The target was a bacterial protein containing an RNA polymerase sigma-70 region 2 domain. Its site was a largely helical surface, with hydrophobic side chains bordered by charged ones and a loop at the chain's end.

The target sequence: MAKKKDEDLIPLVLANSEVFGVIIDRYNEALARYIRRLTRVDEDEIKDILQEIFIKIYRNLNDFDHSLKFSSWIYRIAHNQVIDYWRRSRSRPMTAVDPDDGFWSSLADELDLEKEIGRQEFGSQVRLLIDELSGDYRAVIILRFLEEKDYQEISDIMKKPLGTVATLINRAKKKLKTLAEQKGLSNQ

The starting design, a 67-residue minibinder: MLDEEKLERLIREIVESAEEGDLSEETLRSIKRYVKYLEGKDRDDFIIFLIVQVDNEEFIERIIKVL

Predicted complex (target, then binder):
Amino acid sequence: MAKKKDEDLIPLVLANSEVFGVIIDRYNEALARYIRRLTRVDEDEIKDILQEIFIKIYRNLNDFDHSLKFSSWIYRIAHNQVIDYWRRSRSRPMTAVDPDDGFWSSLADELDLEKEIGRQEFGSQVRLLIDELSGDYRAVIILRFLEEKDYQEISDIMKKPLGTVATLINRAKKKLKTLAEQKGLSNQ
Amino acid sequence: MLDEEKLERLIREIVESAEEGDLSEETLRSIKRYVKYLEGKDRDDFIIFLIVQVDNEEFIERIIKVL
């Protein structure tokens, strides 16, 4: 079981639901880390989001798109669940607007309030840079550089064309550099 | 916890290597020594600071792979 490729587990899970525990064991830490990087929710909320993610994975396992890497499909579900969870928790009107746009804008506004409480140590100042990115900018920086996903994987995770991913990464890096300059964190 | 002075010296070395167009083995060893004990948020903070200081994405990727 533990040596099998993820895709090879699908028929085994369908035959015996206890085999799904192997998928949970493989992805639980990675997905928790991803949620923690995307948002500043507490560990109890991370557990709630993870539970919903694995329920969705289990329910849709038979519908896995084999043109994707399994890990990219898993991260797509996680990415979308963070947006869904935030929408439900904040009670924001998102019916006429792209849910991704509304979620990221609201998150960025909330994090701006927290920067006044930020620590004086150097690491805290650097961390605040990511917290000030909004929308897809934060997601592409995290996916590309912290989660080490390539452009095709990010395209698959976020359901955006490759050219759009490239543009987002470039714009996000420029924004991050501007924020760092504003905070005096740029070295020459 | 990031040591700001050591990080700044390391980043200057990295930037100089990026300007020369190649990442030297000595610079890679310096990166490995600095990051050997970094975990979690400290490692993320190093990478974020690197992104801010180095424009060349391929160079950034090569450094991340050493971590």
């Amino acid at each position: 079981m533990a040596k099998k490729k993820d895709e090879d587990l699908i028929p085994l899970v369908l035959a015996n639901s206890e085999v799904f525990g192997v998928i949970i064991d493989r992805y639980n830490e990675a997905l928790a880390r991803y949620i923690r990087r995307l948002t500043r929710v507490d560990e109890d909320e991370i557990k709630d989001i993870l539970q919903e993610i694995f329920i969705k994975i289990y329910r849709n396992l038979n519908d896995f798109d084999h043109s994707l890497k399994f890990s990219s499909w898993i991260y797509r579900i996680a990415h979308n669940q963070v947006i869904d969870y935030w929408r439900r928790s904040r009670s924001r009107p998102m019916t006429a607007v792209d849910p991704d746009d509304g979620f990221w804008s609201s998150l960025a506004d909330e994090l701006d309030l927290e920067k006044e409480i930020g620590r004086q140590e150097f690491g805290s100042q650097v961390r605040l840079l990511i917290d000030e990115l909004s929308g897809d900018y934060r997601a592409v920086i995290i996916l590309r550089f912290l989660e080490e996903k390539d452009y095709q994987e990010i395209s698959d995770i976020m359901k955006k064309p490759l050219g759009t991913v490239a543009t987002l990464i470039n714009r996000a890096k420029k924004k991050l550099k501007t924020l760092a300059e504003q905070k005096g964190l740029s070295n020459q | 916890m990031l040591d700001e002075e050591k990080l700044e010296r390391l980043i200057r070395e990295i930037v100089e290597s990026a300007e020369e167009g190649d990442l030297s083995e000595e610079t890679l060893r310096s990166i490995k020594r600095y990051v050997k004990y970094l975990e979690g948020k400290d490692r993320d903070d190093f990478i974020i600071f690197l992104i801010v200081q180095v424009d060349n994405e391929e160079f950034i990727e090569r450094i991340i792979k050493v971590l």

All structures and binding outcomes here were predicted by computation, and none was measured. Each trial made swaps in the reference, meaning the best binder so far. Swapped residues always belonged to the binder, and their contact partners to the target.

Trial 1 put lysine in place of Leu7, which touched target Phe122, and serine in place of Asp44, which paired with Arg37 and touched Leu146. The computed result was far weaker binding. No reliable pose emerged, so the cost of losing a hydrophobic contact and a salt bridge could only be guessed.

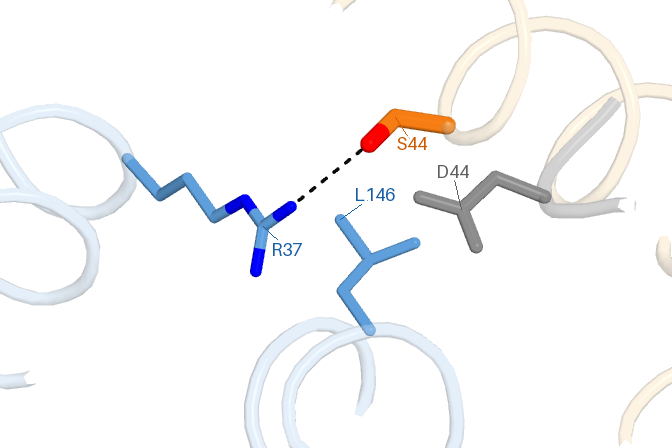
Serine in place of Asp44 near target Arg37 and Leu146, with the old side chain gray, the new one orange and target residues blue. Each close-up shows one of several predicted models, with close polar atoms joined by dashes; the text goes by what most predictions agree on, which may be fewer bonds.

Trial 2, on helix 3, put isoleucine in place of Lys41, tyrosine in place of Asp44 and leucine in place of Phe49. The lysine had touched target Arg127, the aspartate Arg37 and Leu146, and the phenylalanine Phe122, Val126 and Leu185. The prediction was weakened binding. Tyr44 lay against Arg37 without a charge to offer, Ile41 left Arg127, and Leu49 kept only Phe122; any of these might have hurt.

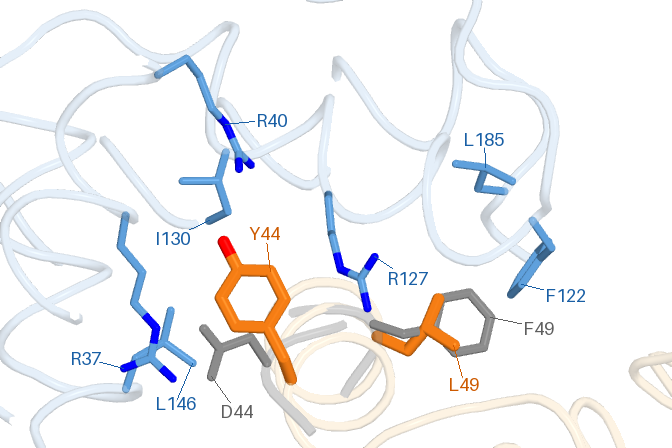
Tyrosine in place of Asp44 and leucine in place of Phe49, with target Arg37, Phe122 and Leu146.

Trial 3 introduced glutamine in place of both Glu8, which grazed target Asn187, and Asp45, which touched Gly123 and paired with Arg127. It added phenylalanine in place of Ile47, which lay against Phe145 and Leu146. Our calculations indicated that these swaps strongly disfavored complex formation. Gln8 had no lasting partner, Gln45 met Val126, and Phe47 retained only Leu146, suggesting that the ring fitted poorly.

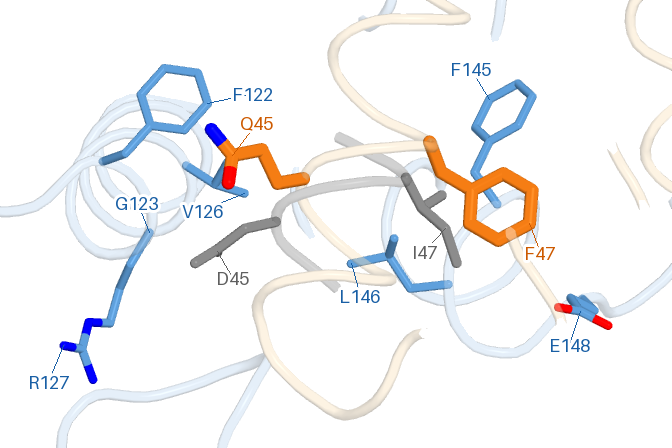
Glutamine in place of Asp45 and phenylalanine in place of Ile47, with target Val126, Arg127, Phe145 and Leu146.

Trial 4 put glutamate in place of Asp55, a loop residue bonded to target Lys173 and Lys177, and serine in place of Glu57, which engaged Arg144, Phe145 and Tyr151 from helix 4. Predicted recognition was poorer than in the reference. Glu55 kept only the Lys177 salt bridge, while Ser57 traded its old contacts for a hydrogen bond to Lys173, probably a poor exchange.

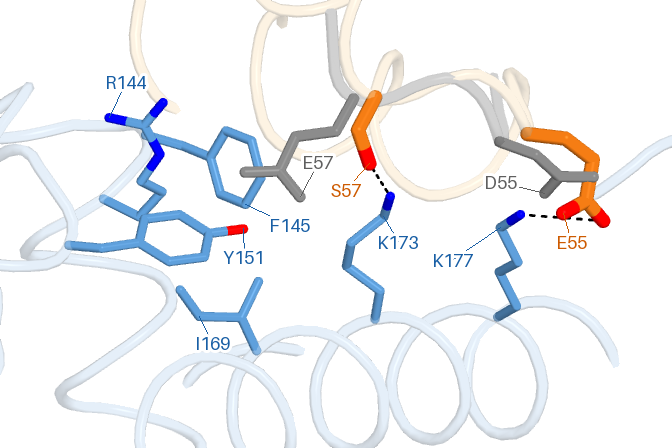
Serine in place of Glu57 and glutamate in place of Asp55, with target Arg144, Tyr151, Lys173 and Lys177.

Trial 5 put methionine in place of Glu61, a helix 4 salt-bridge partner of target Arg144. This mutant was expected to bind more avidly, and it became the reference. Met61 rested against Arg144 and Phe145, so flexible nonpolar packing apparently outweighed the charge pair.

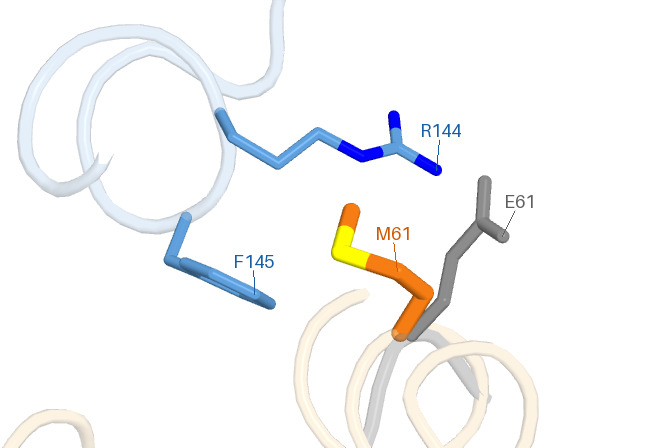
Methionine in place of Glu61, with target Arg144 and Phe145.

Trial 6 combined phenylalanine in place of Leu7, beside target Phe122; tyrosine in place of Asp45, paired with Arg127; and aspartate in place of Met61, against Arg144 and Phe145. The modelled association seemed to deteriorate. Phe7 lost steady contact, and Tyr45 touched Arg127 without a salt bridge. Asp61 paired with Arg144 but left Phe145, plausibly undoing methionine's benefit.

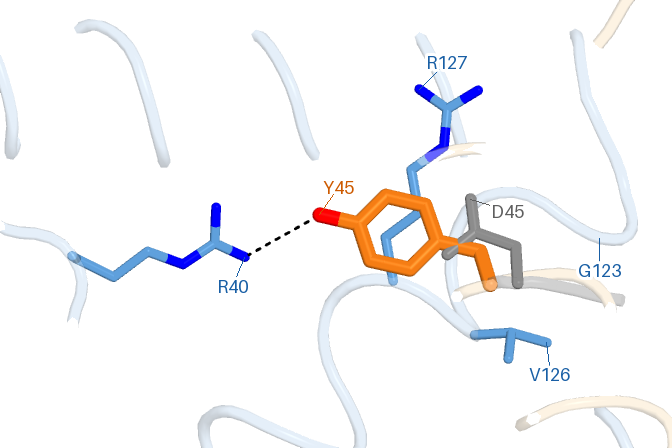
Tyrosine in place of Asp45, with target Gly123, Val126 and Arg127.

Trial 7 tested phenylalanine in place of Glu57, which paired with target Arg144, touched Phe145 and hydrogen-bonded to Tyr151. Weaker binding was computed. The ring touched only Ile169. As with serine earlier, the likely problem was losing a carboxylate that served both Arg144 and Tyr151.

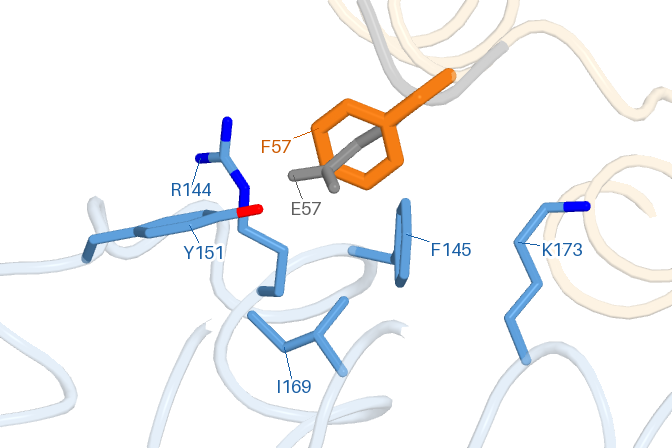
Phenylalanine in place of Glu57, with target Arg144, Tyr151 and Ile169.

Trial 8 put tryptophan in place of both Asp45, the partner of target Arg127, and Met61, beside Arg144 and Phe145. It also put aspartate in place of Val52, which touched Leu176, Lys177 and Ala180. The prediction was greatly weakened binding, with no dependable pose. Burying a charge or crowding the interface with large rings could have been responsible.

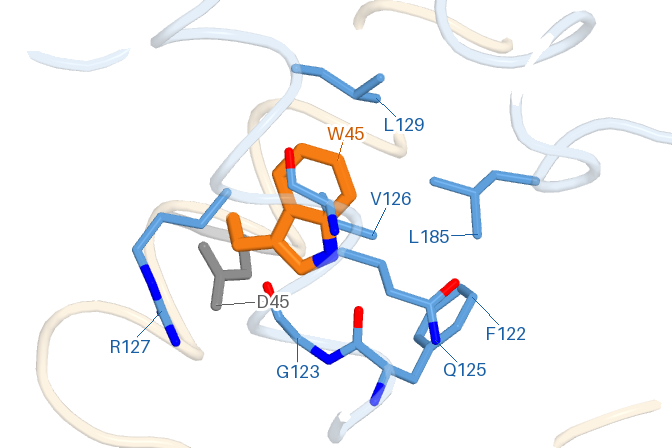
Tryptophan in place of Asp45, overlaid on the earlier design's pose, with target Gly123, Val126 and Arg127.

Trial 9 put alanine in place of Asp45, beside target Gly123 and Arg127, and asparagine in place of Gln53, which brushed Leu185 and Ser186. Our calculations indicated that the pair favored complex formation, and both were carried forward. Ala45 nestled against Gly123 and Val126, Asn53 hydrogen-bonded to the Asn187 backbone, and binder Glu8 also engaged Asn187. Smaller side chains may have let helix 3 settle closer, though neither swap was tested alone.

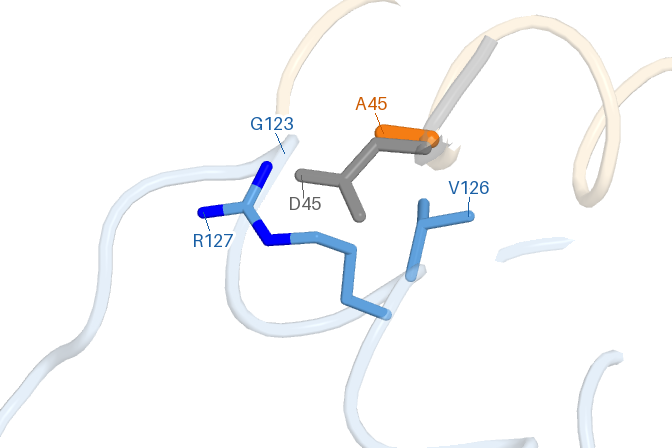
Alanine in place of Asp45, with target Gly123, Val126 and Arg127.

Trial 10 tried isoleucine in place of Val52, which now touched target Leu176, Lys177, Ala180 and Ser186. Predicted recognition was about equal to that of the reference, which stayed. Ile52 kept only Ala180 and Ser186, so the extra carbon apparently bought nothing.

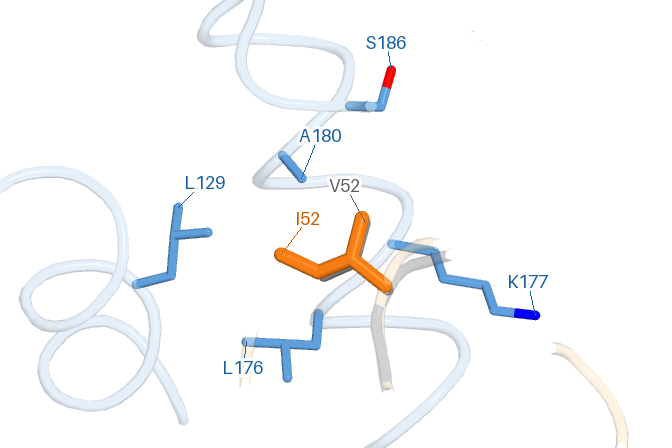
Isoleucine in place of Val52, with target Leu176, Ala180 and Ser186.

Trial 11 put isoleucine in place of Glu8, on helix 1, which touched target Asn187 and made a backbone hydrogen bond to it. The mutant was expected to bind much as the reference did, and was not kept. Ile8 merely grazed Asn187, suggesting that this contact mattered little.

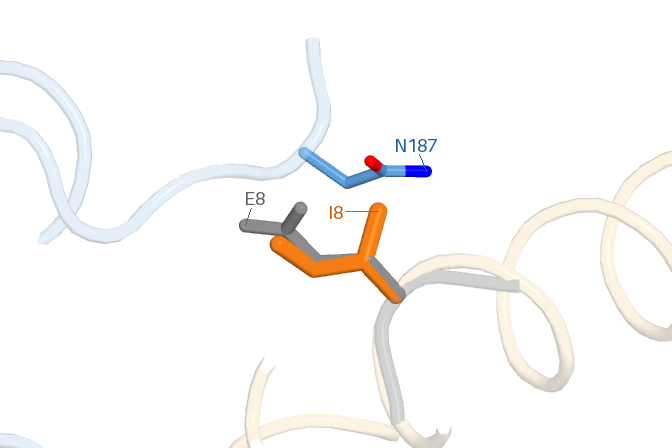
Isoleucine in place of Glu8, with target Asn187.

Trial 12 combined tyrosine in place of Arg12, which brushed target Asn187; leucine in place of Asp44, paired with Arg37; and tryptophan in place of Asp55, paired with Lys177. The modelled association seemed to worsen. Tyr12 stayed peripheral, Leu44 touched Arg127 and Leu146, and Trp55 lay along Lys173 and Lys174. The new packing probably failed to repay the lost salt bridges.

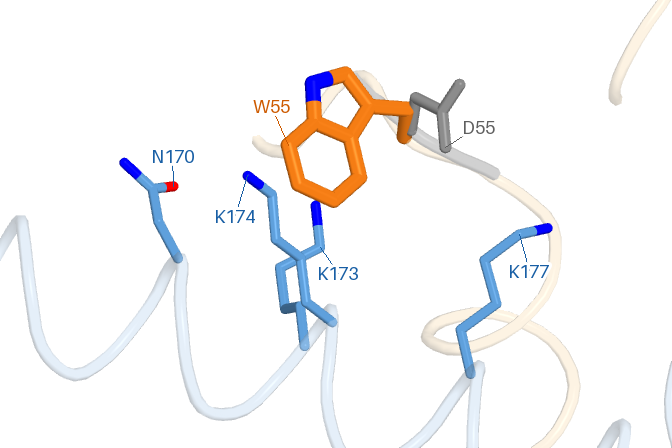
Tryptophan in place of Asp55, with target Lys173, Lys174 and Lys177.

Trial 13 put serine in place of Asp44, the partner of target Arg37, and tyrosine in place of both Ile48, against Val126, Arg127 and Ile130, and Ile64, against Phe145 and Glu148. Computed binding was far weaker. Without a trustworthy pose, crowding by the rings and loss of the salt bridge remained conjectures.

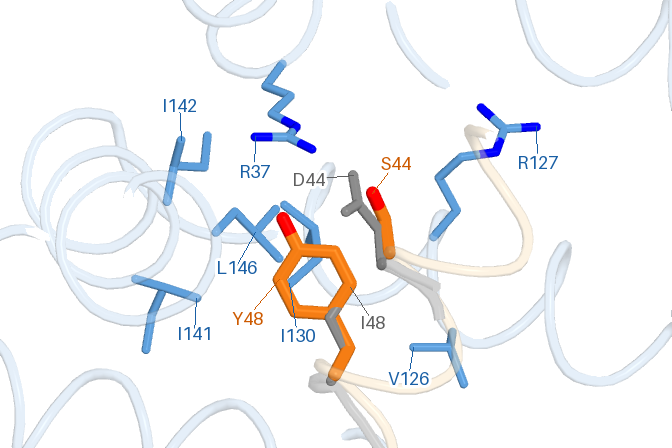
Tyrosine in place of Ile48 and serine in place of Asp44, with target Arg37, Val126 and Ile130.

Trial 14 brought arginine in place of Glu4, beside target Phe122; glutamate in place of Lys41, against Arg127; and tyrosine in place of Phe49, which touched Phe122, Val126, Ser186 and Asn187. The prediction was improved binding, and all three entered the reference. Arg4 hydrogen-bonded to the Gly184 backbone, Glu41 formed a salt bridge with Arg127, and Tyr49 added hydrogen bonds to Asn187 while keeping most of the ring's packing. Better charge matching and a firmer hold on the terminal loop were both plausible contributors.

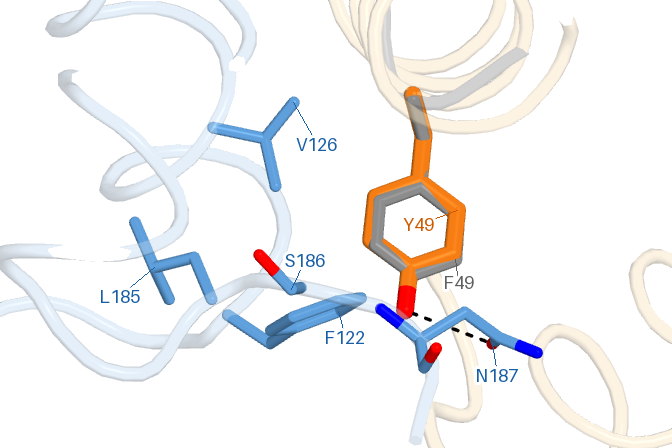
Tyrosine in place of Phe49, with target Phe122, Val126 and Asn187.

Trial 15 put alanine in place of Glu16 and phenylalanine in place of Ser17, both on helix 1 without lasting partners, plus isoleucine in place of Val52, against target Leu176 and Ala180. Our calculations indicated that the set disfavored complex formation. Ala16 and Phe17 stayed out of contact, Ile52 added Lys177, and binder Tyr49 lost its bond to the Asn187 backbone. These shifts did not clearly explain the result.

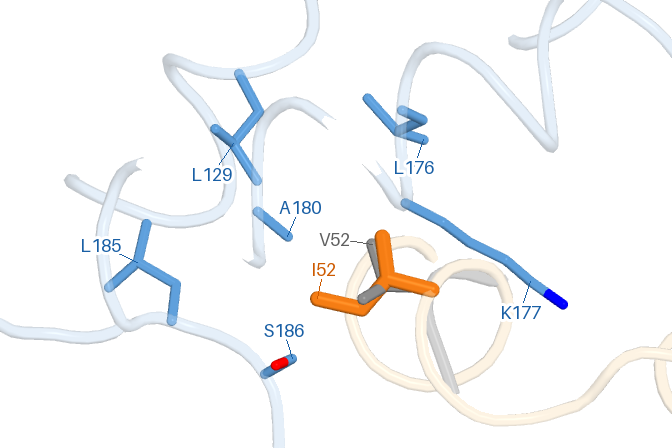
Isoleucine in place of Val52, with target Leu176, Lys177 and Ala180.

Trial 16 put proline in place of Met1, which grazed target Glu121, and asparagine in place of both Glu8, bonded to Asn187, and Arg12, which brushed Asn187 and Gln188. Predicted recognition roughly equalled that of the reference, which was retained. Pro1 stayed marginal, Asn8 touched Asn187 and Asn12 hydrogen-bonded to it, while binder Tyr49 lost some contact there. Gains and losses perhaps cancelled.

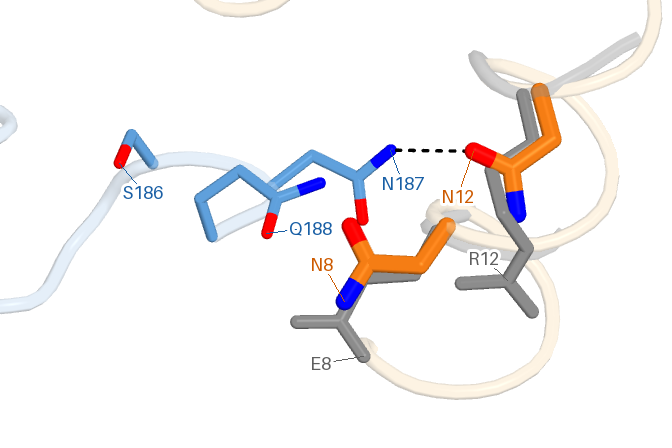
Asparagine in place of Glu8 and Arg12, with target Ser186, Asn187 and Gln188.

The best design overall came from trial 14 and carried Arg4, Glu41, Ala45, Tyr49, Asn53 and Met61. It was predicted to bind far better than the starting design, with a confidently modelled interface.

Its sequence: MLDREKLERLIREIVESAEEGDLSEETLRSIKRYVKYLEGEDRDAFIIYLIVNVDNEEFIMRIIKVL

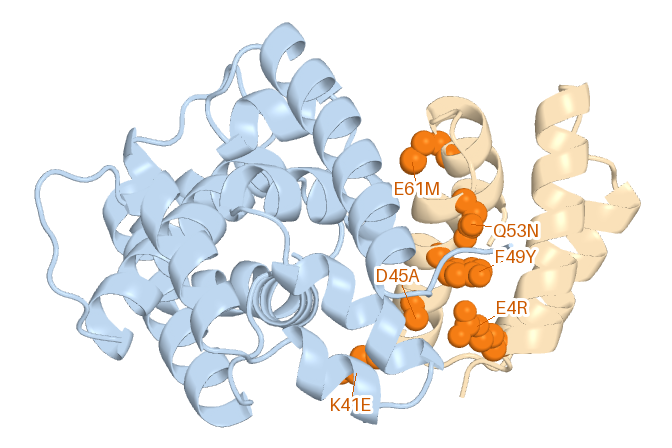
The whole final complex, with the target pale blue, the binder pale orange and side chains differing from the start as orange spheres.

So what did this target want? The predictions favored a hydrophobic center, with binder Ile47, Ile48, Ile51 and Val52 on helix 3, and Ile60, Met61 and Ile64 around target Phe145. At the rim, they favored acids at binder positions 41, 44, 55 and 57, facing target Arg127, Arg37, Lys177 and Arg144 respectively. They also favored a small residue at 45, and hydrogen bonds from binder Arg4, Tyr49 and Asn53 to the target's terminal loop. They argued against removing those rim acids, placing large rings at 45, 47 or 48, or putting a charge at 52. The preferences for glutamate at 57 and methionine at 61 rested on single swaps; the rest, inferred from combined swaps or modelled contacts, were less certain.